Engineer: The target is an ArsR family transcriptional regulator from Bacillota, or possibly one domain of it.

Target sequence: MRKCKFRMSKIASEFKKCKGAFIALGDETRQQIILALLESDCRGIRVGEITEKTNLSRPAVSHHLKILKEAGIINMRREGTKNYYFVDADQSQWKRILELVQLIYKAACDIKENDSRKEEPW

Starting design, a 70-residue minibinder: PITRQEKAAILAILALIRFANFIANGKEVDEDDERKVLRILARIFDDDVDEDDEEELREINRRLERRARQ

Modelled complex:
């Protein structure tokens, strides 16, 4: 219990730091936009291309891009009058999420190694 | 530019979020896809991701997206 309670406290602390990012990522439409950005050129794509890939209206795409950008999930680069949106892996939010996932994964692996019963999903 | 390691991590995170969304809505998750994501996560943490891992994650996310629209 001592090791388990310490590990859970750290997971809860890291989750609170990521809460805004999880809210931004939990929406199905924003997930579609992220996938479209990841399938595209890493230099970024414009709103018009995102509307084509997602079949969303331009105002809807712009709204979701603002939410994602404010949450630190994506970034924007301007070239002249053109705005290019892209997933920025150097942003601290993605690193925080990955660290949290790693903490949870390690905790799950430790539990599974200490359990001699037949395997359960997860 | 984003590395293969970073892209795979992002794709795996999105897949996990989508799995959670399906479960929360009472929908089943493909057990093979679950195992693949967890296997690739282990490779991500060991810095051992390859192009096949990235493509598998892309395919899993596309399947999850199609299911979400249904």
């Amino acid at each position: 219990m001592r090791k388990c309670k310490f590990r859970m406290s750290k997971i809860a602390s890291e989750f609170k730091k990521c809460k805004g990012a999880f809210i931004a990522l939990g929406d199905e439409t924003r997930q579609q936009i992220i996938l479209a950005l990841l399938e595209s050129d890493c230099r970024g794509i414009r709103v018009g291309e995102i509307t084509e890939k997602t079949n969303l209206s331009r105002p809807a795409v712009s709204h979701h891009l603002k939410i994602l950008k404010e949450a630190g999930i994506i970034n924007m680069r301007r070239e002249g009058t053109k705005n290019y949106y892209f997933v920025d892996a150097d942003q601290s939010q993605w690193k925080r999420i990955l660290e949290l996932v790693q903490l949870i994964y390690k905790a799950a692996c430790d539990i599974k190694e200490n359990d001699s019963r037949k395997e359960e999903p997860w | 530019p984003i590395t293969r390691q970073e892209k795979a991590a992002i794709l795996a995170i999105l897949a996990l979020i989508r799995f959670a969304n399906f479960i929360a809505n009472g929908k089943e998750v493909d057990e093979d896809d679950e195992r693949k994501v967890l296997r690739i996560l282990a490779r991500i943490f060991d810095d051992d991701v390859d192009e096949d891992d990235e493509e598998e994650l892309r395919e899993i996310n596309r399947r999850l997206e199609r299911r979400a629209r249904q």

How does it sit?

Analyst: All structures and binding outcomes here come from computer prediction, and none is measured. The binder's first helix lays Ile10, Ile13, Leu14 and Ile17 across a hydrophobic target surface that includes Phe22, Leu25, Leu35, Leu38 and Trp94. Its second helix brings Leu41 and Phe45 to the area around target Val101, and its third supplies Arg62 for a salt bridge with target Glu39. Each trial is compared with the parent, the best design so far.

Engineer: What does Ile10Pro do in the binder's first helix?

Analyst: Predicted binding is improved, so this becomes the parent. Proline keeps isoleucine's contacts with target Leu38 and Trp94 and adds Val87. It usually strains a helix, but its compact ring may fit this hydrophobic spot well enough to compensate.

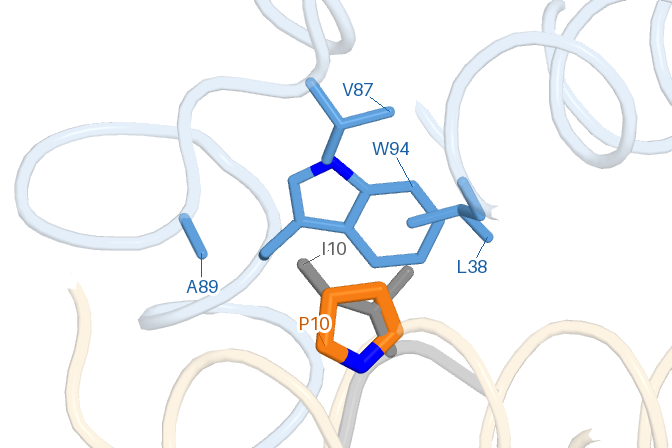
Ile10Pro beside Leu38, Val87, Ala89 and Trp94, with the old side chain gray, the new one orange and target residues blue. Each close-up shows one of several predicted models, with close polar atoms joined by dashes; the description keeps to bonds found in a majority of the models.

Engineer: And next door, Leu11Ile?

Analyst: That reduces predicted binding. Either side chain touches target Leu38, but binder Pro10 now loses that residue and binder Arg18 loses target Gln31. Branching closer to the backbone may disturb how the helix settles.

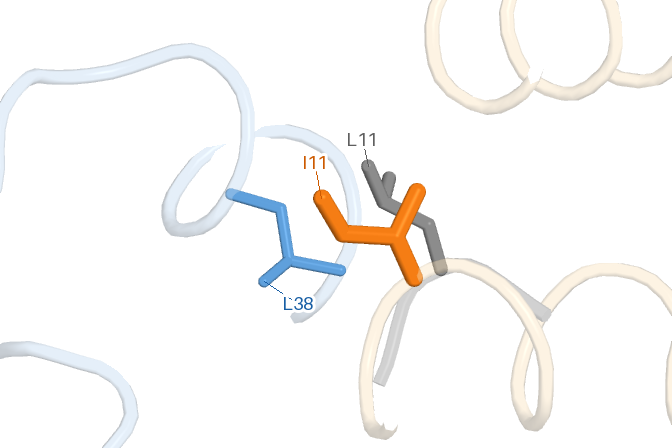
Leu11Ile next to target Leu38.

Engineer: What about Arg58Phe, in the third helix?

Analyst: Predicted binding is greatly improved, and Phe58 is carried forward. In the parent, arginine hydrogen-bonds to the target's Leu38 backbone and pairs with Glu39. Phenylalanine instead rests against Leu35, Leu38 and Glu39, while binder Lys7 picks up a bond to the Leu38 backbone. Covering this partly greasy patch seems worth more than the salt bridge.

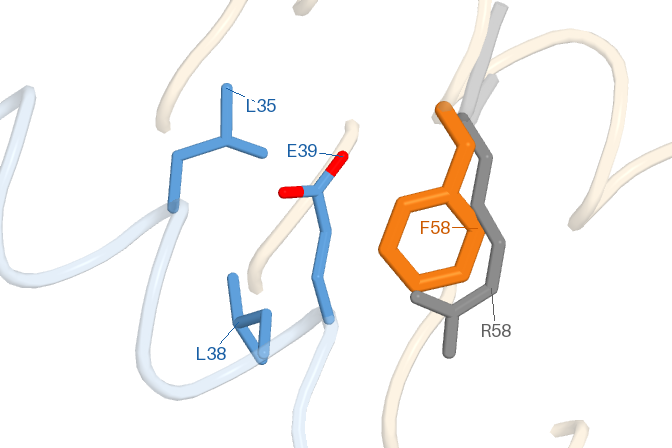
Arg58Phe with target Leu35, Leu38 and Glu39.

Engineer: Suppose position 10 goes back, with Pro10Ile.

Analyst: Predicted binding is reduced. Isoleucine retains target Leu38 and Trp94 but misses Val87 and Ala89, which proline reaches in this parent. Binder Lys7 also loses its hydrogen bond. The preference for proline therefore holds with Phe58 present.

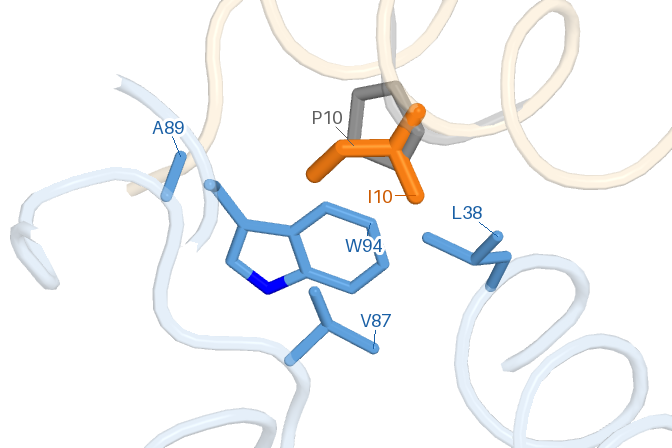
Pro10Ile among target Leu38, Val87, Ala89 and Trp94.

Engineer: How does Gln5Asn fare?

Analyst: It leaves predicted binding essentially unchanged, and the parent stays. Neither amide, early in the first helix, makes lasting contact with the target, so shortening it probably matters little.

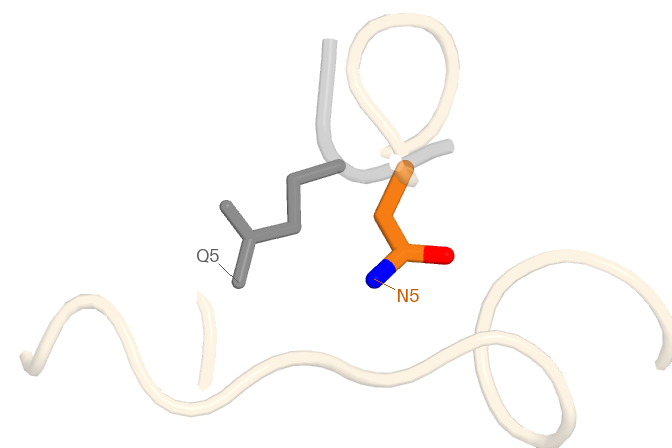
Gln5Asn, with no target residue near enough to draw.

Engineer: What happens with Asn61Lys?

Analyst: Predicted binding is sharply reduced. Asparagine lies against target Leu35 from the third helix, whereas the lysine variant cannot be placed reliably on the target. A long, charged side chain may be hard to accommodate there, though no new contacts can confirm that.

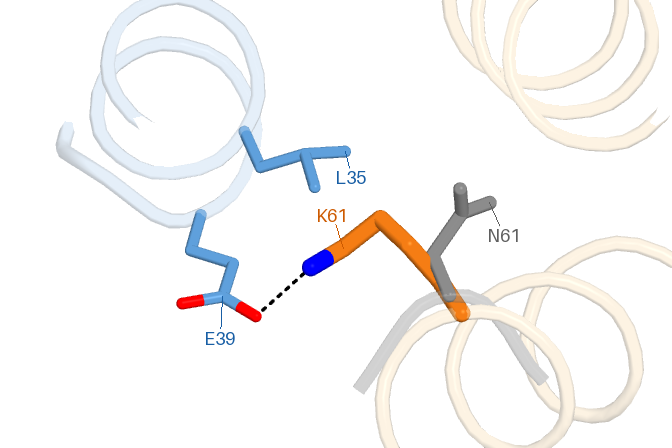
Asn61Lys near target Leu35 and Glu39.

Engineer: And Lys7Met + Asn21Lys + Arg62Asn together?

Analyst: The combination greatly reduces predicted binding. Met7 still touches target Leu38 but cannot make lysine's hydrogen bond to its backbone. Asn62 swaps the salt bridge with target Glu39 for a hydrogen bond, and Lys21 gains one to the target's Gly26 backbone. The losses may outweigh that gain, but no mutation is isolated.

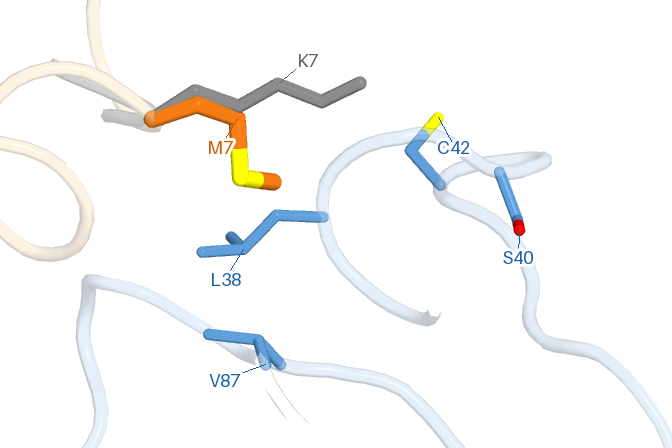
Lys7Met with target Leu38, Ser40, Cys42 and Val87.

Engineer: What comes of Glu6Asn + Ile17Leu + Arg18Phe, all in the first helix?

Analyst: Predicted binding is much reduced. Asn6 only grazes target Ala89, Leu17 keeps target Leu25 but loses Phe22, and Phe18 sits against target Gln31 without arginine's bond to its backbone. Any of these could contribute.

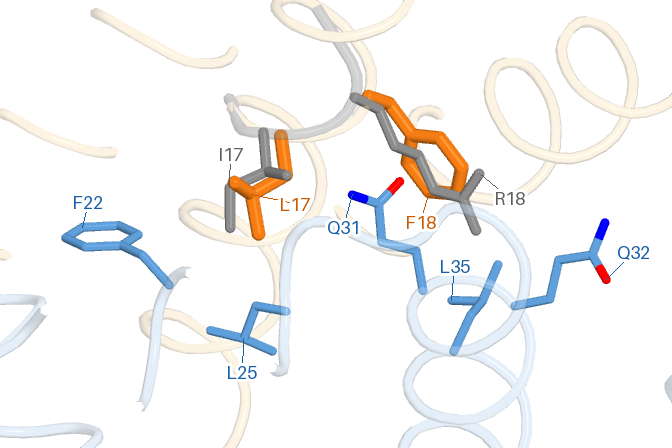
Ile17Leu + Arg18Phe near target Phe22, Leu25, Gln31, Gln32 and Leu35.

Engineer: How about Leu14Lys + Ile17Leu + Leu41Pro?

Analyst: Here predicted binding is heavily reduced, and no dependable bound arrangement emerges. In the parent, Leu14 meets target Gln31 and Leu35, Ile17 meets Phe22 and Leu25, and Leu41 meets Val101. Burying a charge or putting proline in the second helix could each be disruptive.

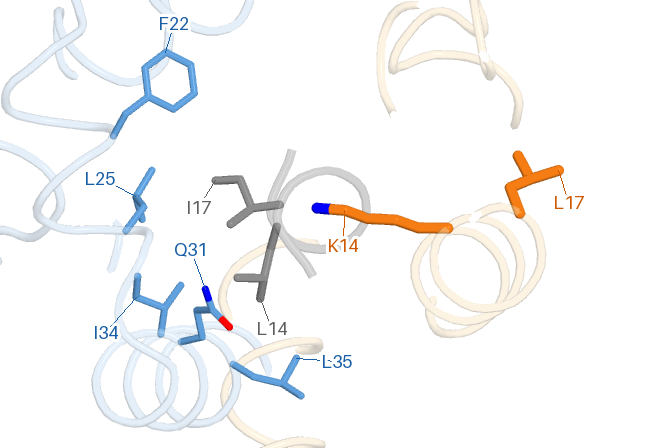
Leu14Lys + Ile17Leu, overlaid on the parent's pose, with target Phe22, Leu25, Gln31, Ile34 and Leu35.

Engineer: What is the result of Phe45Ser + Phe58Tyr + Arg69Gln?

Analyst: A large reduction in predicted binding. Phe45 spans target Leu98, Val101, Gln102 and Tyr105, and serine keeps only Gln102. Tyr58 bonds to the target's Leu38 backbone but loses Leu35, while Gln69 gives up arginine's bond to the target's Lys53 backbone. Removing the broad ring at 45 is a plausible cause, though it is not tested alone.

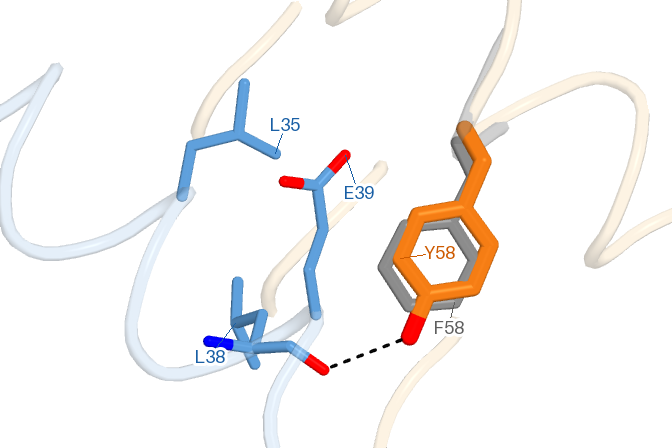
Phe58Tyr beside target Leu35, Leu38 and Glu39.

Engineer: And Phe58Leu by itself?

Analyst: Predicted binding is about unchanged, so Phe58 stays. Leucine keeps only the contact with target Glu39, losing Leu35 and Leu38, so contacts do not explain the tie. It suggests that being nonpolar matters more here than being aromatic.

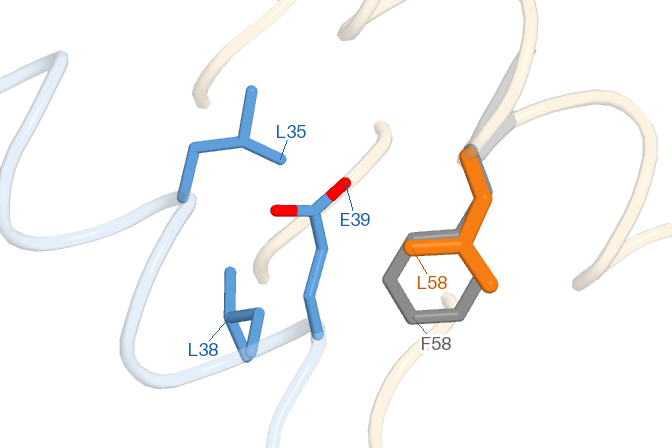
Phe58Leu with target Leu35, Leu38 and Glu39.

Engineer: Where does Pro10Met + Ile17Glu + Arg62Tyr lead?

Analyst: To strongly reduced predicted binding. Met10 touches the same target residues as proline. Glu17 leaves target Phe22 and Leu25 for Gly26, and Tyr62 replaces the salt bridge to target Glu39 with a hydrogen bond while reaching Leu35. A carboxylate beside a hydrophobic patch looks costly, but the effects cannot be separated.

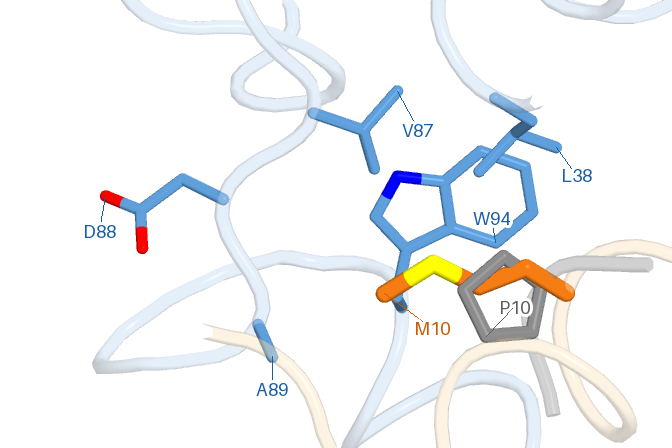
Pro10Met among target Leu38, Val87, Asp88, Ala89 and Trp94.

Engineer: What about Glu6Gln + Leu14Tyr + Asn21Gly?

Analyst: Predicted binding is greatly reduced, with no trustworthy placement on the target. Tyrosine may be too bulky for leucine's place against target Gln31 and Leu35, and glycine may loosen the first helix. The part played by Gln6, near target Ala89 and Asp90, is unresolved.

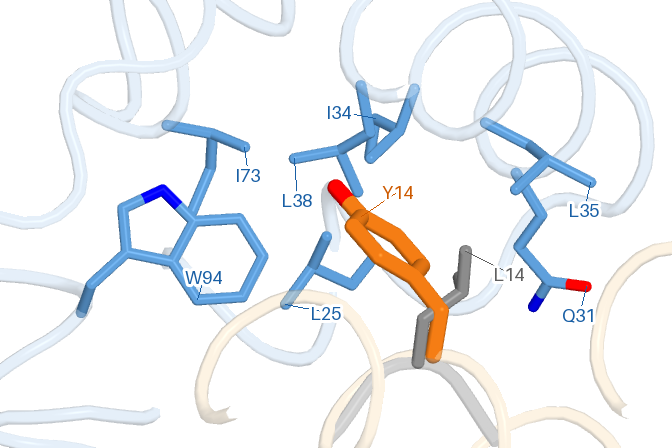
Leu14Tyr, overlaid on the parent's pose, with nearby target residues including Gln31, Ile34, Leu35 and Trp94.

Engineer: How does Ile13Leu compare?

Analyst: Predicted binding comes out reduced. Leucine keeps target Trp94, Ile97 and Leu98 and even adds Val101, so the contacts alone give no explanation. Isoleucine's shape may simply fit this pocket better.

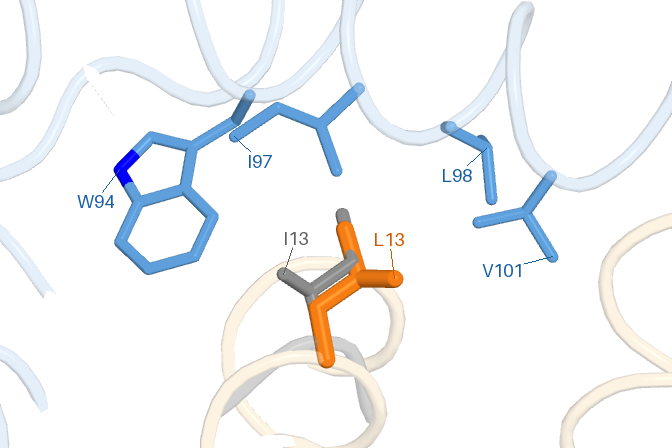
Ile13Leu against target Trp94, Ile97, Leu98 and Val101.

Engineer: And Leu14Met + Leu16Glu + Phe58Tyr?

Analyst: Together they reduce predicted binding by a wide margin. Met14 keeps target Gln31 but trades Leu35 for Ile34 and Trp94. Glu16 loses leucine's faint touch on target Val101, and Tyr58 again exchanges target Leu35 for a bond to the Leu38 backbone. Their separate shares are unknown.

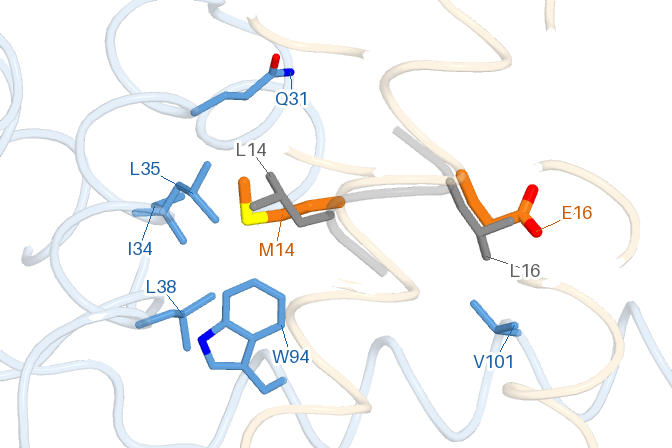
Leu14Met + Leu16Glu near target Gln31, Ile34, Leu35, Leu38, Trp94 and Val101.

Engineer: What does Phe58Tyr do alone?

Analyst: It reduces predicted binding, though less than either combination containing it. The ring gains the bond to the target's Leu38 backbone and loses Leu35. Since leucine loses Leu35 without penalty, the polar hydroxyl is the likelier problem. Arginine makes a bond to that same backbone and also trails phenylalanine.

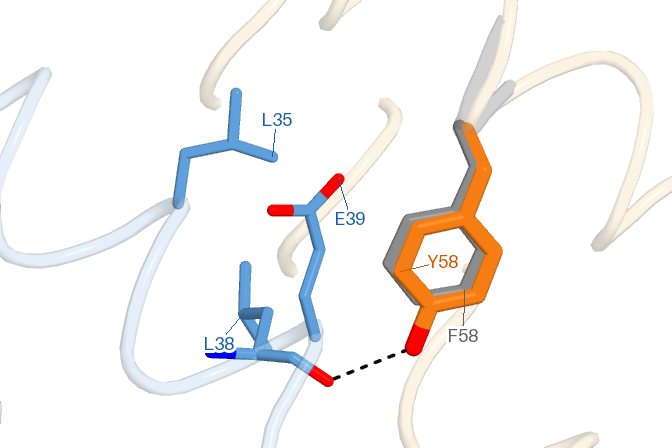
Phe58Tyr alone, with target Leu35, Leu38 and Glu39.

Engineer: What about Leu41Val, in the second helix?

Analyst: With valine, predicted binding is reduced. The side chain moves from target Val101 to Leu98 and Gln102, while binder Ala9 loses target Leu98 and binder Leu16 settles against Val101. The shorter, branched residue appears to rearrange the packing unfavorably.

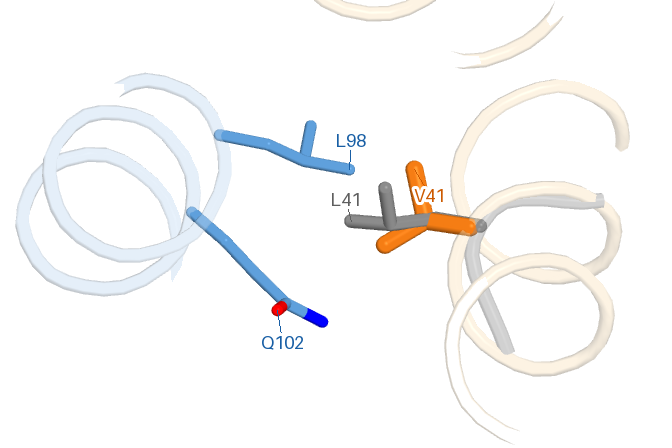
Leu41Val beside target Leu98 and Gln102, with the parent overlaid on the new pose.

Engineer: How does Glu6Gln + Asn21Gln + Ala42Pro fare?

Analyst: Predicted binding is improved, and all three pass into the parent. Gln6 removes a negative charge near target Asp90. Gln21 hydrogen-bonds to the target's Gly26 backbone and to Gln31, where asparagine makes no lasting contact. Pro42 touches target Tyr105, as alanine does. Less repulsion and new bonds could both help, but no single mutation can take the credit.

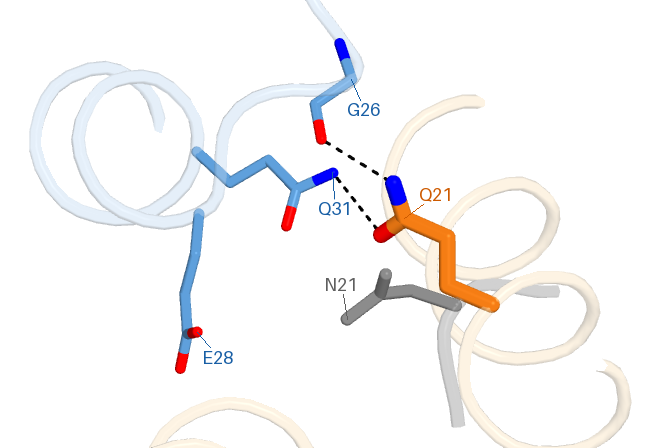
Asn21Gln with target Gly26, Glu28 and Gln31.

Engineer: And Ile13Trp?

Analyst: Predicted binding is severely reduced. Tryptophan keeps target Trp94 and Ile97, loses Leu98, and reaches Phe22, Leu25 and Val101. The binder shifts, with Pro10 leaving target Val87 and Ala89, and Pro42 leaving target Tyr105. The large ring probably pushes its neighbors out of place.

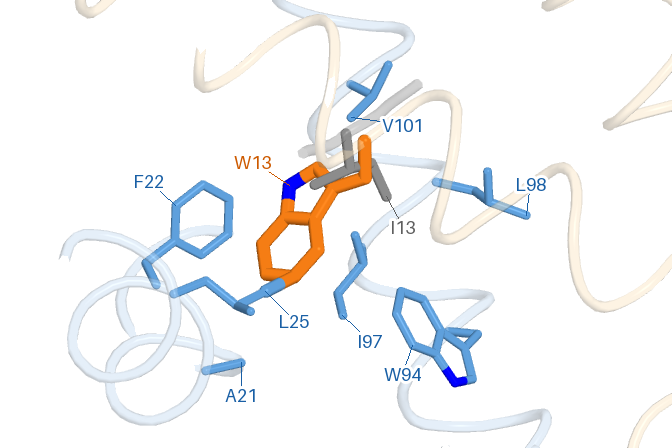
Ile13Trp among target residues including Phe22, Leu25, Trp94, Ile97 and Val101.

Engineer: Which design comes out best overall?

Analyst: The one carrying Glu6Gln + Ile10Pro + Asn21Gln + Ala42Pro + Arg58Phe. Its predicted binding is greatly improved over the start, and its interface is modelled with confidence.

Final sequence: PITRQQKAAPLAILALIRFAQFIANGKEVDEDDERKVLRILPRIFDDDVDEDDEEELFEINRRLERRARQ

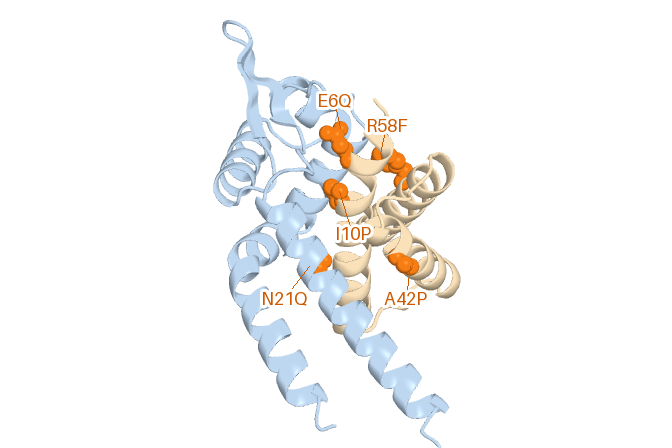
The final complex, with the target pale blue, the binder pale orange and side chains that differ from the start as orange spheres.

Engineer: So what does this target want from a binder?

Analyst: The predictions favor closely fitted hydrophobic side chains. Single mutations support proline at binder position 10, by target Val87 and Trp94, leucine at 11, isoleucine at 13 against target Trp94, Ile97 and Leu98, and leucine at 41 against target Val101. Position 58, by target Leu38 and Glu39, prefers phenylalanine or leucine. Binder Leu14, Ile17 and Phe45 also carry the interface, though they change only in combinations.

Around that core, the favored design uses binder Lys7, Arg18 and Gln21 for hydrogen bonds, Arg62 for the salt bridge with target Glu39, and neutral Gln6 near target Asp90, none of them tested singly. The predictions argue against tryptophan at 13, arginine or tyrosine at 58, lysine at 61 and, more tentatively, charges at 14 or 17. Even swaps between leucine and isoleucine can cost predicted binding, so shape appears to matter more than extra contacts.